Mutating a helical minibinder against a DUF3168 protein

The binder covered a mostly nonpolar surface on its target, a DUF3168 domain-containing protein from Betaproteobacteria. This surface comprised the exposed face of a helix bearing an aspartate, the proline-containing loop after it, and a second loop of glycine, proline and valine.

Target sequence: MINVYPSLVTLRDLLAAVPGVNTCKIGLEANMTPGDYPMVRIVPSRVSPATDAPLGPRLCECLIYFGQPVHEFTAGMEALYAEIFEMELALIDALPRGGPVVARWVETITDEDRVDAYKLMALRVEVMG

Starting binder, 83 residues: QSREEASKQYFKEFKKLLKEYRKKRSDVHEEYEERIEEIEENAEDEEEMYEEIQEVAEEFREERIDAYKEFMEEVKEAAKRHQ

A model of the two together, with the target as the first chain:
């Protein structure tokens, strides 16, 4: 099967199941609100054959954006970083490691020193399915 | 069994496991809300009420985590059966 989208749907459902995730979707909306957070958004960026067989499995590179609201001034920035790195680990742990859908964590990308109403990070992930 | 048949069986089982997990998560949340209402109805002191709510919140947070861990173990086993 050459369509990777069902594999992305499975990934979305797995990440949505993680405790603490409020919303989880494929695609990044322009008009997100505080009620969407903590949020996860899976953004596919490239699809290629995973093997030399053109009708074989696909490799889909994704950026998985995730974020926490920055609404607790009394808790401070160290508490915020603790929360988002816990979220990072929980999302990485939720990635399917075997079976018909496999997602490999490659790296985590942070939005350096930009802290507005929300703190955002992204997992760079390779999905095979 | 072909690879395509194994994948279809996995996705069918995954959807079943996901549905069961979502039901359990919803049931846990509903029970949490009932416990919070009971505390609010019986409270004589606001400070003690909020302390009791915090204890219940921690208890149900742990229950949600346990349900999730069980779900993930079942998903991992399904993946092994259909790889």
């Amino acid at each position: 099967m050459i369509n990777v989208y069902p594999s992305l749907v499975t990934l979305r459902d797995l990440l949505a199941a993680v405790p603490g995730v409020n919303t989880c979707k494929i695609g990044l909306e322009a008009n997100m609100t505080p009620g969407d957070y903590p949020m996860v958004r899976i953004v596919p960026s490239r699809v290629s054959p995973a093997t030399d067989a053109p009708l074989g499995p696909r490799l889909c590179e994704c950026l998985i954006y995730f974020g926490q609201p920055v609404h607790e001034f009394t808790a401070g920035m160290e508490a915020l970083y603790a929360e988002i790195f816990e979220m990072e680990l929980a999302l990485i742990d939720a990635l399917p490691r075997g079976g018909p859908v496999v997602a490999r964590w490659v790296e985590t990308i942070t939005d350096e020193d930009r802290v507005d109403a929300y703190k955002l990070m992204a997992l760079r992930v390779e999905v095979m399915g | 069994q072909s690879r395509e048949e194994a994948s279809k069986q996995y996705f069918k089982e995954f959807k079943k496991l996901l549905k069961e997990y979502r039901k359990k998560r919803s049931d846990v949340h509903e029970e949490y809300e009932e416990r919070i209402e009971e505390i609010e109805e019986n409270a004589e002191d606001e400070e003690e009420m909020y302390e009791e709510i915090q204890e219940v919140a921690e208890e149900f947070r742990e229950e949600r985590i346990d349900a999730y861990k069980e779900f993930m173990e079942e998903v991992k086993e399904a993946a092994k059966r259909h790889q």

From the binder's first helix, F14 lay against target T10, D13 and L14, R22 formed a salt bridge with target D13, and Y10 and F11 met target P100 and V101. From the second helix, Y68 and F71 together covered target L14, A17, V18 and P19.

All structures and outcomes described here came from a structural model, so they are plausible predictions that no experiment has checked. Each candidate was made by mutating the running best, initially the starting binder.

1. Y68→K, in the second helix, brought a large predicted loss. The tyrosine had rested on target A17, V18 and P19, and with lysine the binder could not be placed reliably. A flexible, charged side chain was probably a poor substitute for a ring on this nonpolar patch.

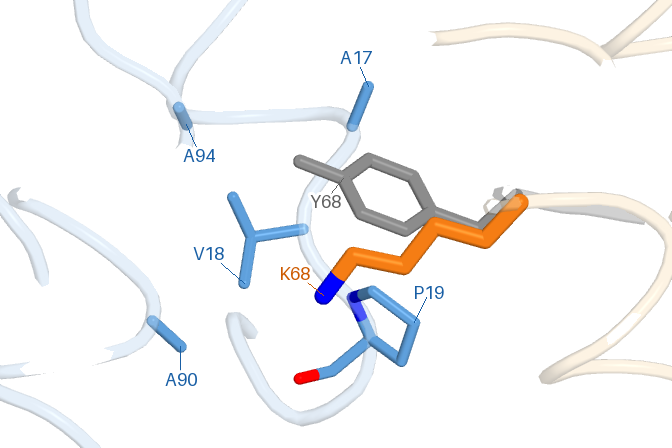
Y68→K overlaid on the earlier pose, with the old side chain gray, the new one orange, and target A17, V18, P19, A90 and A94 blue. The close-ups each come from a single predicted structure, whose polar contacts are dashed; the discussion ignores those that don't recur across predictions.

2. With F71→L, one turn further along, the binder was predicted to bind far more weakly. Phenylalanine had covered target L14 and A17, whereas this candidate had no dependable pose. Leucine is also hydrophobic, which suggests that the ring's size or shape mattered.

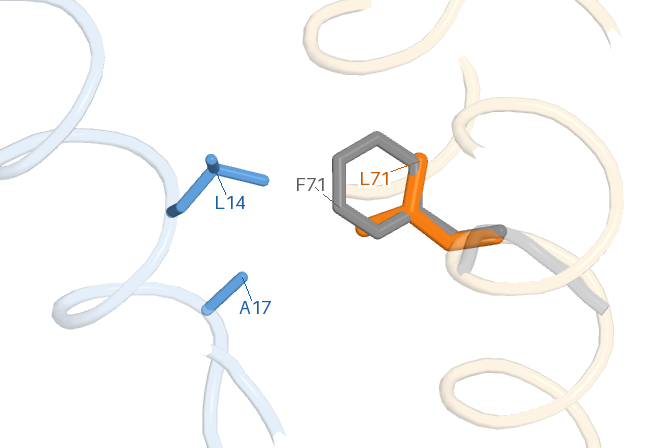
F71→L beside target L14 and A17.

3. Predicted affinity fell sharply when Y68→F and F71→Y were combined. Both rings remained, one losing a hydroxyl and the other gaining one, yet their placement over target L14 and A17 through P19 became uncertain. Burying a hydroxyl at binder position 71 may have been costly, but the two effects could not be separated.

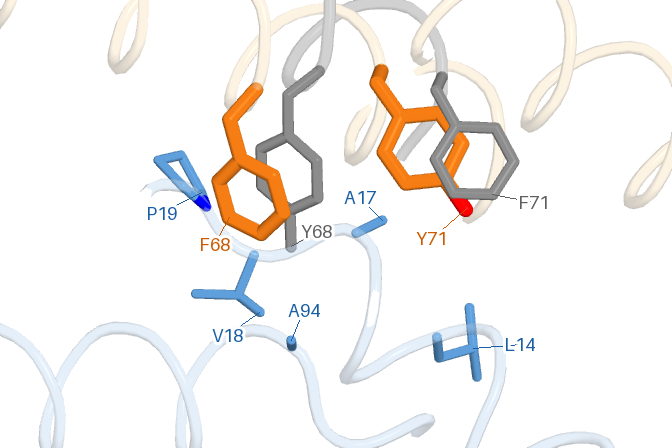
Y68→F and F71→Y with target L14, A17, V18, P19 and A94.

4. F71→K was predicted to destabilize the complex severely. No convincing arrangement replaced the ring's contacts with target L14 and A17. Like leucine, lysine lacks a broad flat face, and it would also bring a charge to nonpolar surface.

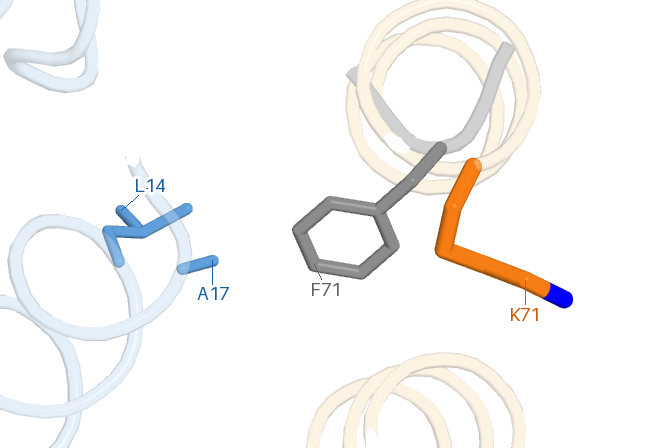
F71→K next to target L14 and A17.

5. The candidate carrying R25→I, in the first helix, was predicted to bind much worse. Arginine had only grazed target A16, A17, V18 and V21, but with isoleucine the binding mode was unresolved. Such light contacts did not explain so large a change.

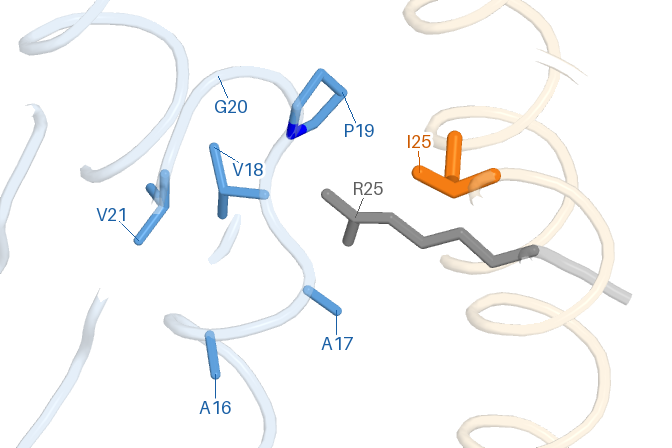
R25→I near target residues A16 through V21.

6. Pairing Y21→R in the first helix with Q83→E at the C-terminus gave a large predicted loss. Y21 had pressed against target A17 and hydrogen-bonded to its backbone, while Q83 merely brushed target G99. No trustworthy pose emerged. Removing the tyrosine seemed the likelier cause, though neither mutation was tried alone.

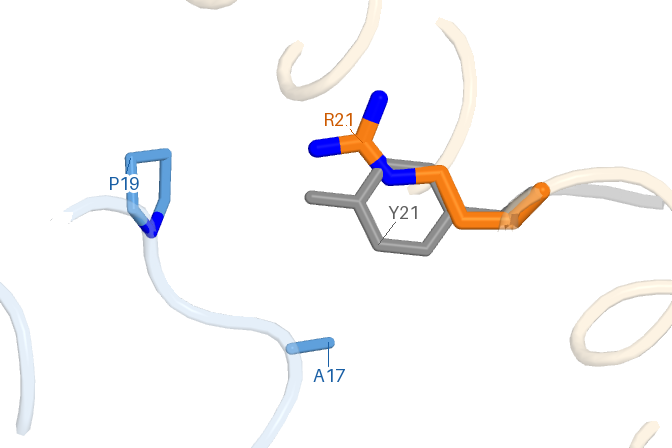
Y21→R overlaid on the earlier pose, with target A17 and P19.

7. F14→S and L18→I, both in the first helix, decreased predicted affinity. Serine kept none of the ring's steady contacts with target T10, D13 and L14, while isoleucine met target D13 as leucine had. Binder Y10 picked up target V101, and binder F11 reached target P6 and S7, apparently without making up for the missing ring.

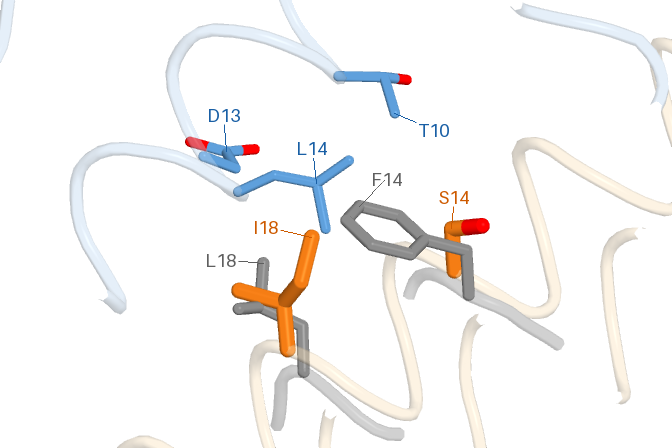
F14→S and L18→I with target T10, D13 and L14.

8. F14→N alone was predicted to weaken binding greatly. Without the ring over target T10, D13 and L14, the binder found no well-defined position. As with serine, a small polar group probably could not cover that surface, although the contacts did not show why this candidate fared worse.

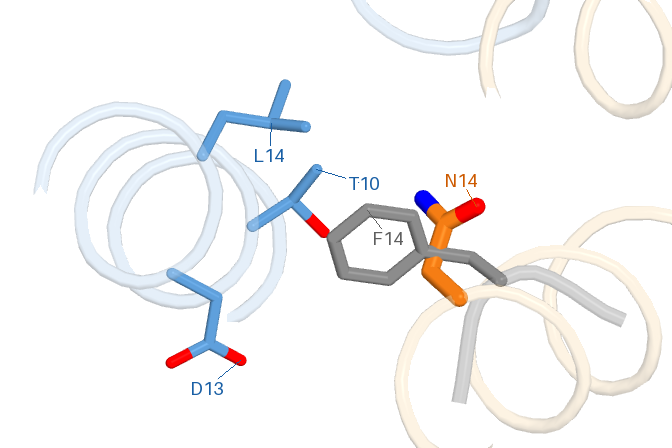
F14→N facing target T10, D13 and L14.

9. A larger ring at the same position, F14→W, produced a steep drop in predicted affinity. The fit against target T10, D13 and L14 gave way to an uncertain pose. Tryptophan may have been too bulky for a site that seemed to select for size as well as nonpolar character.

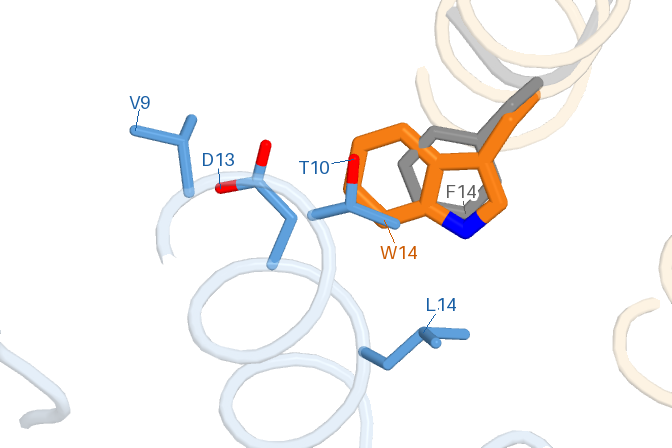
F14→W overlaid on the earlier pose, with target V9, T10, D13 and L14.

10. With H29→R in the first helix and I65→M in the second, the binder was predicted to bind more tightly. Isoleucine had scarcely reached target P19, but methionine settled against it, as did neighboring binder R64. Position 29 made no lasting target contact before or after. Methionine's longer, unbranched chain offered a plausible explanation, though neither mutation was isolated. Both were carried forward in the new running best.

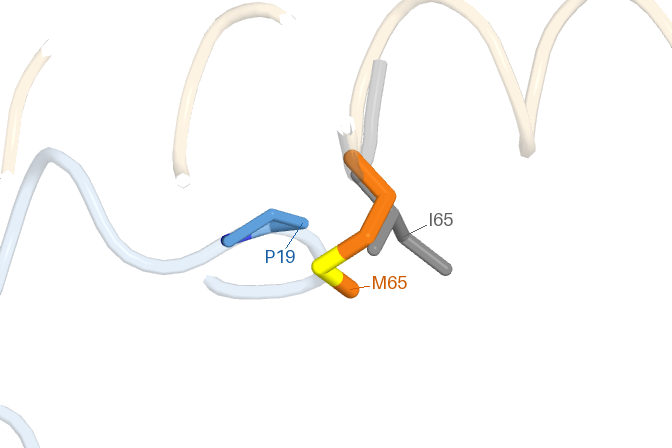
I65→M beside target P19.

11. R25→L together with F71→L was predicted to bind far worse than the running best. In that design, R25 hydrogen-bonded to the backbone of target A17, which a leucine side chain cannot do. Binder L25 had no stable contact, L71 only skimmed target A17, and R64 left target P19. F71→L had already been damaging alone, so the share due to R25→L was unclear.

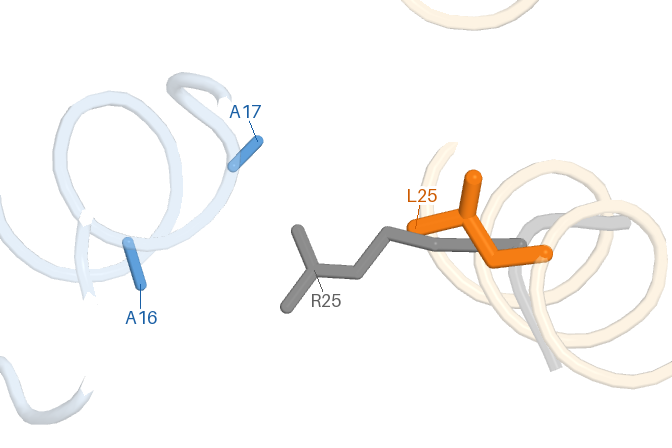
R25→L with target A16 and A17.

12. Q83→S left predicted affinity about the same and was not kept. The terminal glutamine lay against target G99 in the running best, and the shorter serine hardly reached it. That contact therefore seemed to contribute little.

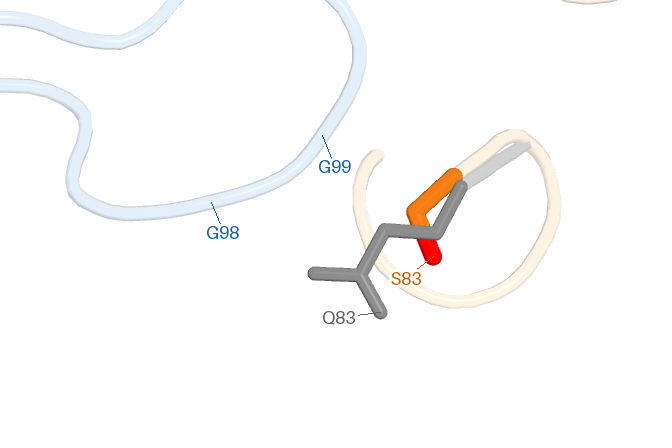
Q83→S near target G98 and G99.

13. Combining F14→W with Y68→H was predicted to destabilize the complex greatly. The original rings had spanned the site from target T10 to P19, and their replacements yielded no reliable pose. Tryptophan alone had caused a large predicted loss, so little could be concluded about the smaller, more polar histidine.

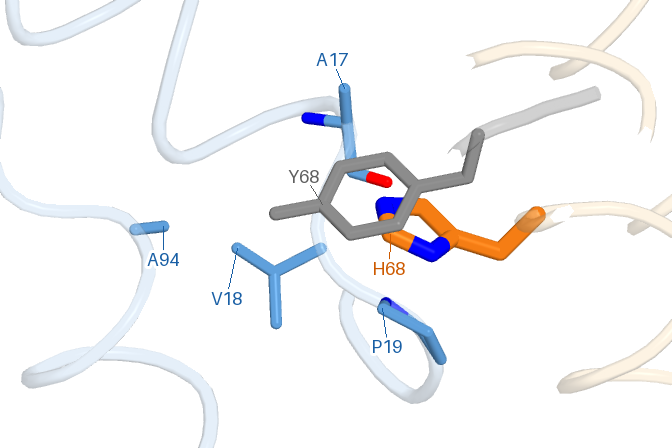
Y68→H with target A17, V18, P19 and A94.

14. A large predicted loss followed Y21→I with Q83→Y. Isoleucine gave up both the packing and the backbone hydrogen bond at target A17, while the new tyrosine lay on target G99 and P100. Binder F11 shifted from target V101 to P100, and binder R64 lost target P19. Both candidates lacking Y21 had now fared badly, hinting at its importance, although both also altered position 83.

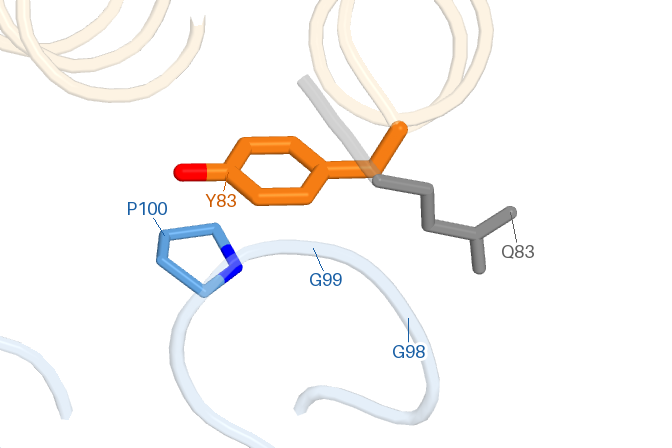
Q83→Y beside target G98, G99 and P100.

15. H82→Y, at the end of the second helix, increased predicted affinity. Histidine had made only glancing contact with target P100, whereas tyrosine covered both G99 and P100. Binder F11 also gained target P100, and binder A79 gained target G98. Aromatic rings sit well on proline and on glycine's exposed backbone, which may explain the gain. This candidate became the running best.

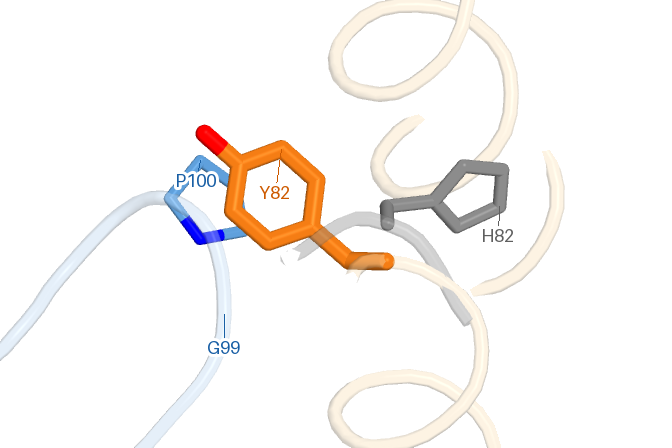
H82→Y with target G99 and P100.

16. M72→K, in the second helix, made no appreciable difference to predicted binding and was set aside. Faint contacts with target L14 and A94 were exchanged for a salt bridge with target D93. The cost of stripping water from the two charges may have offset their attraction.

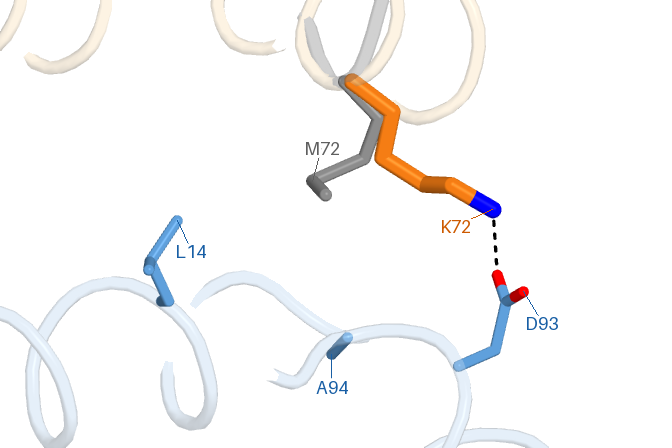
M72→K among target L14, D93 and A94.

17. With Q9→K, early in the first helix, the binder was predicted to bind about equally well. Neither side chain engaged the target consistently, so the added charge presumably had no partner there. The running best stayed as it was.

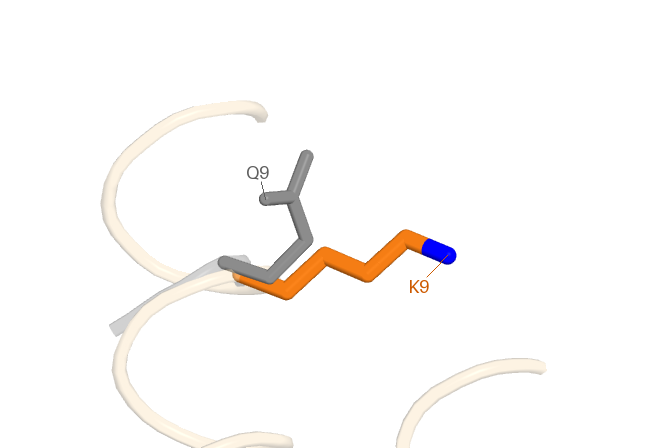
Q9→K, with no target residue close enough to draw.

18. Y50→E, in the second helix, was predicted to be roughly neutral and was not adopted. Replacing a ring with an acid is a drastic chemical change, but neither residue made steady contact with the target, which probably explains the tolerance.

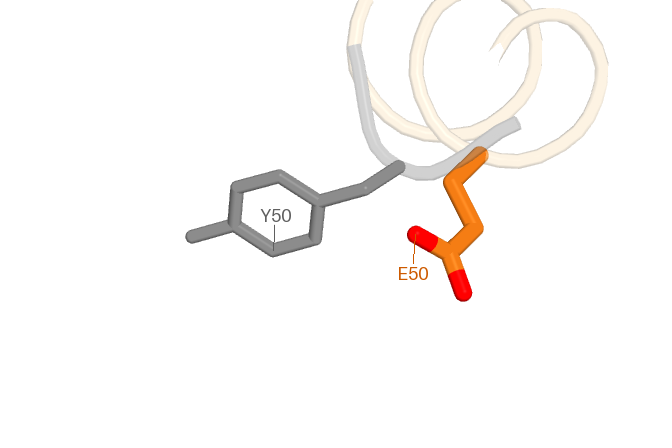
Y50→E, with no target residue within drawing range.

The best design overall was candidate 15, carrying H29→R, I65→M and H82→Y. It was predicted to bind far better than the starting binder, and its interface was modelled with confidence.

Final binder: QSREEASKQYFKEFKKLLKEYRKKRSDVREEYEERIEEIEENAEDEEEMYEEIQEVAEEFREERMDAYKEFMEEVKEAAKRYQ

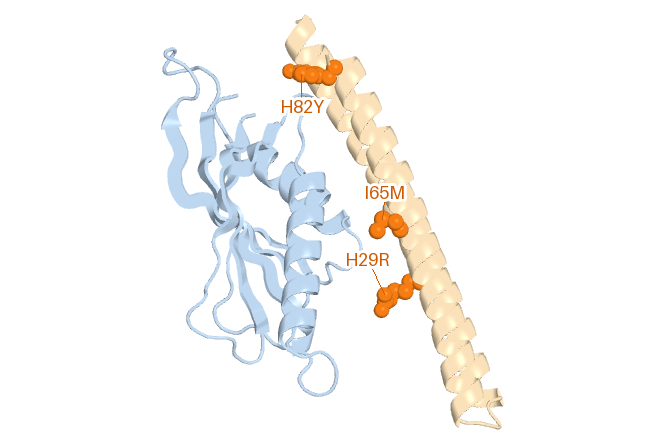
The whole final complex, with the target pale blue, the binder pale orange, and the side chains changed by H29→R, I65→M and H82→Y as orange spheres.

For this target, the predictions favored aromatic side chains closely matched to the nonpolar surface: phenylalanine at binder positions 14 and 71 over the helix around target L14, and tyrosine at 68 over target A17 through P19. The favored design surrounded these with polar contacts, as binder Y21 and R25 hydrogen-bonded to the backbone of target A17 and binder R22, which was never varied, paired with target D13. Predicted gains accompanied fuller coverage of the two target prolines, with binder Y82 on P100 and binder M65, introduced alongside R29, on P19.

The predictions argued against lysine at binder positions 68 or 71, leucine at 71, small polar residues or tryptophan at 14, and isoleucine at 25, and less directly against replacing Y21. They were indifferent to the changes tried at positions 9 and 50, away from the interface, to a shorter side chain at 83, and to an added salt bridge at 72.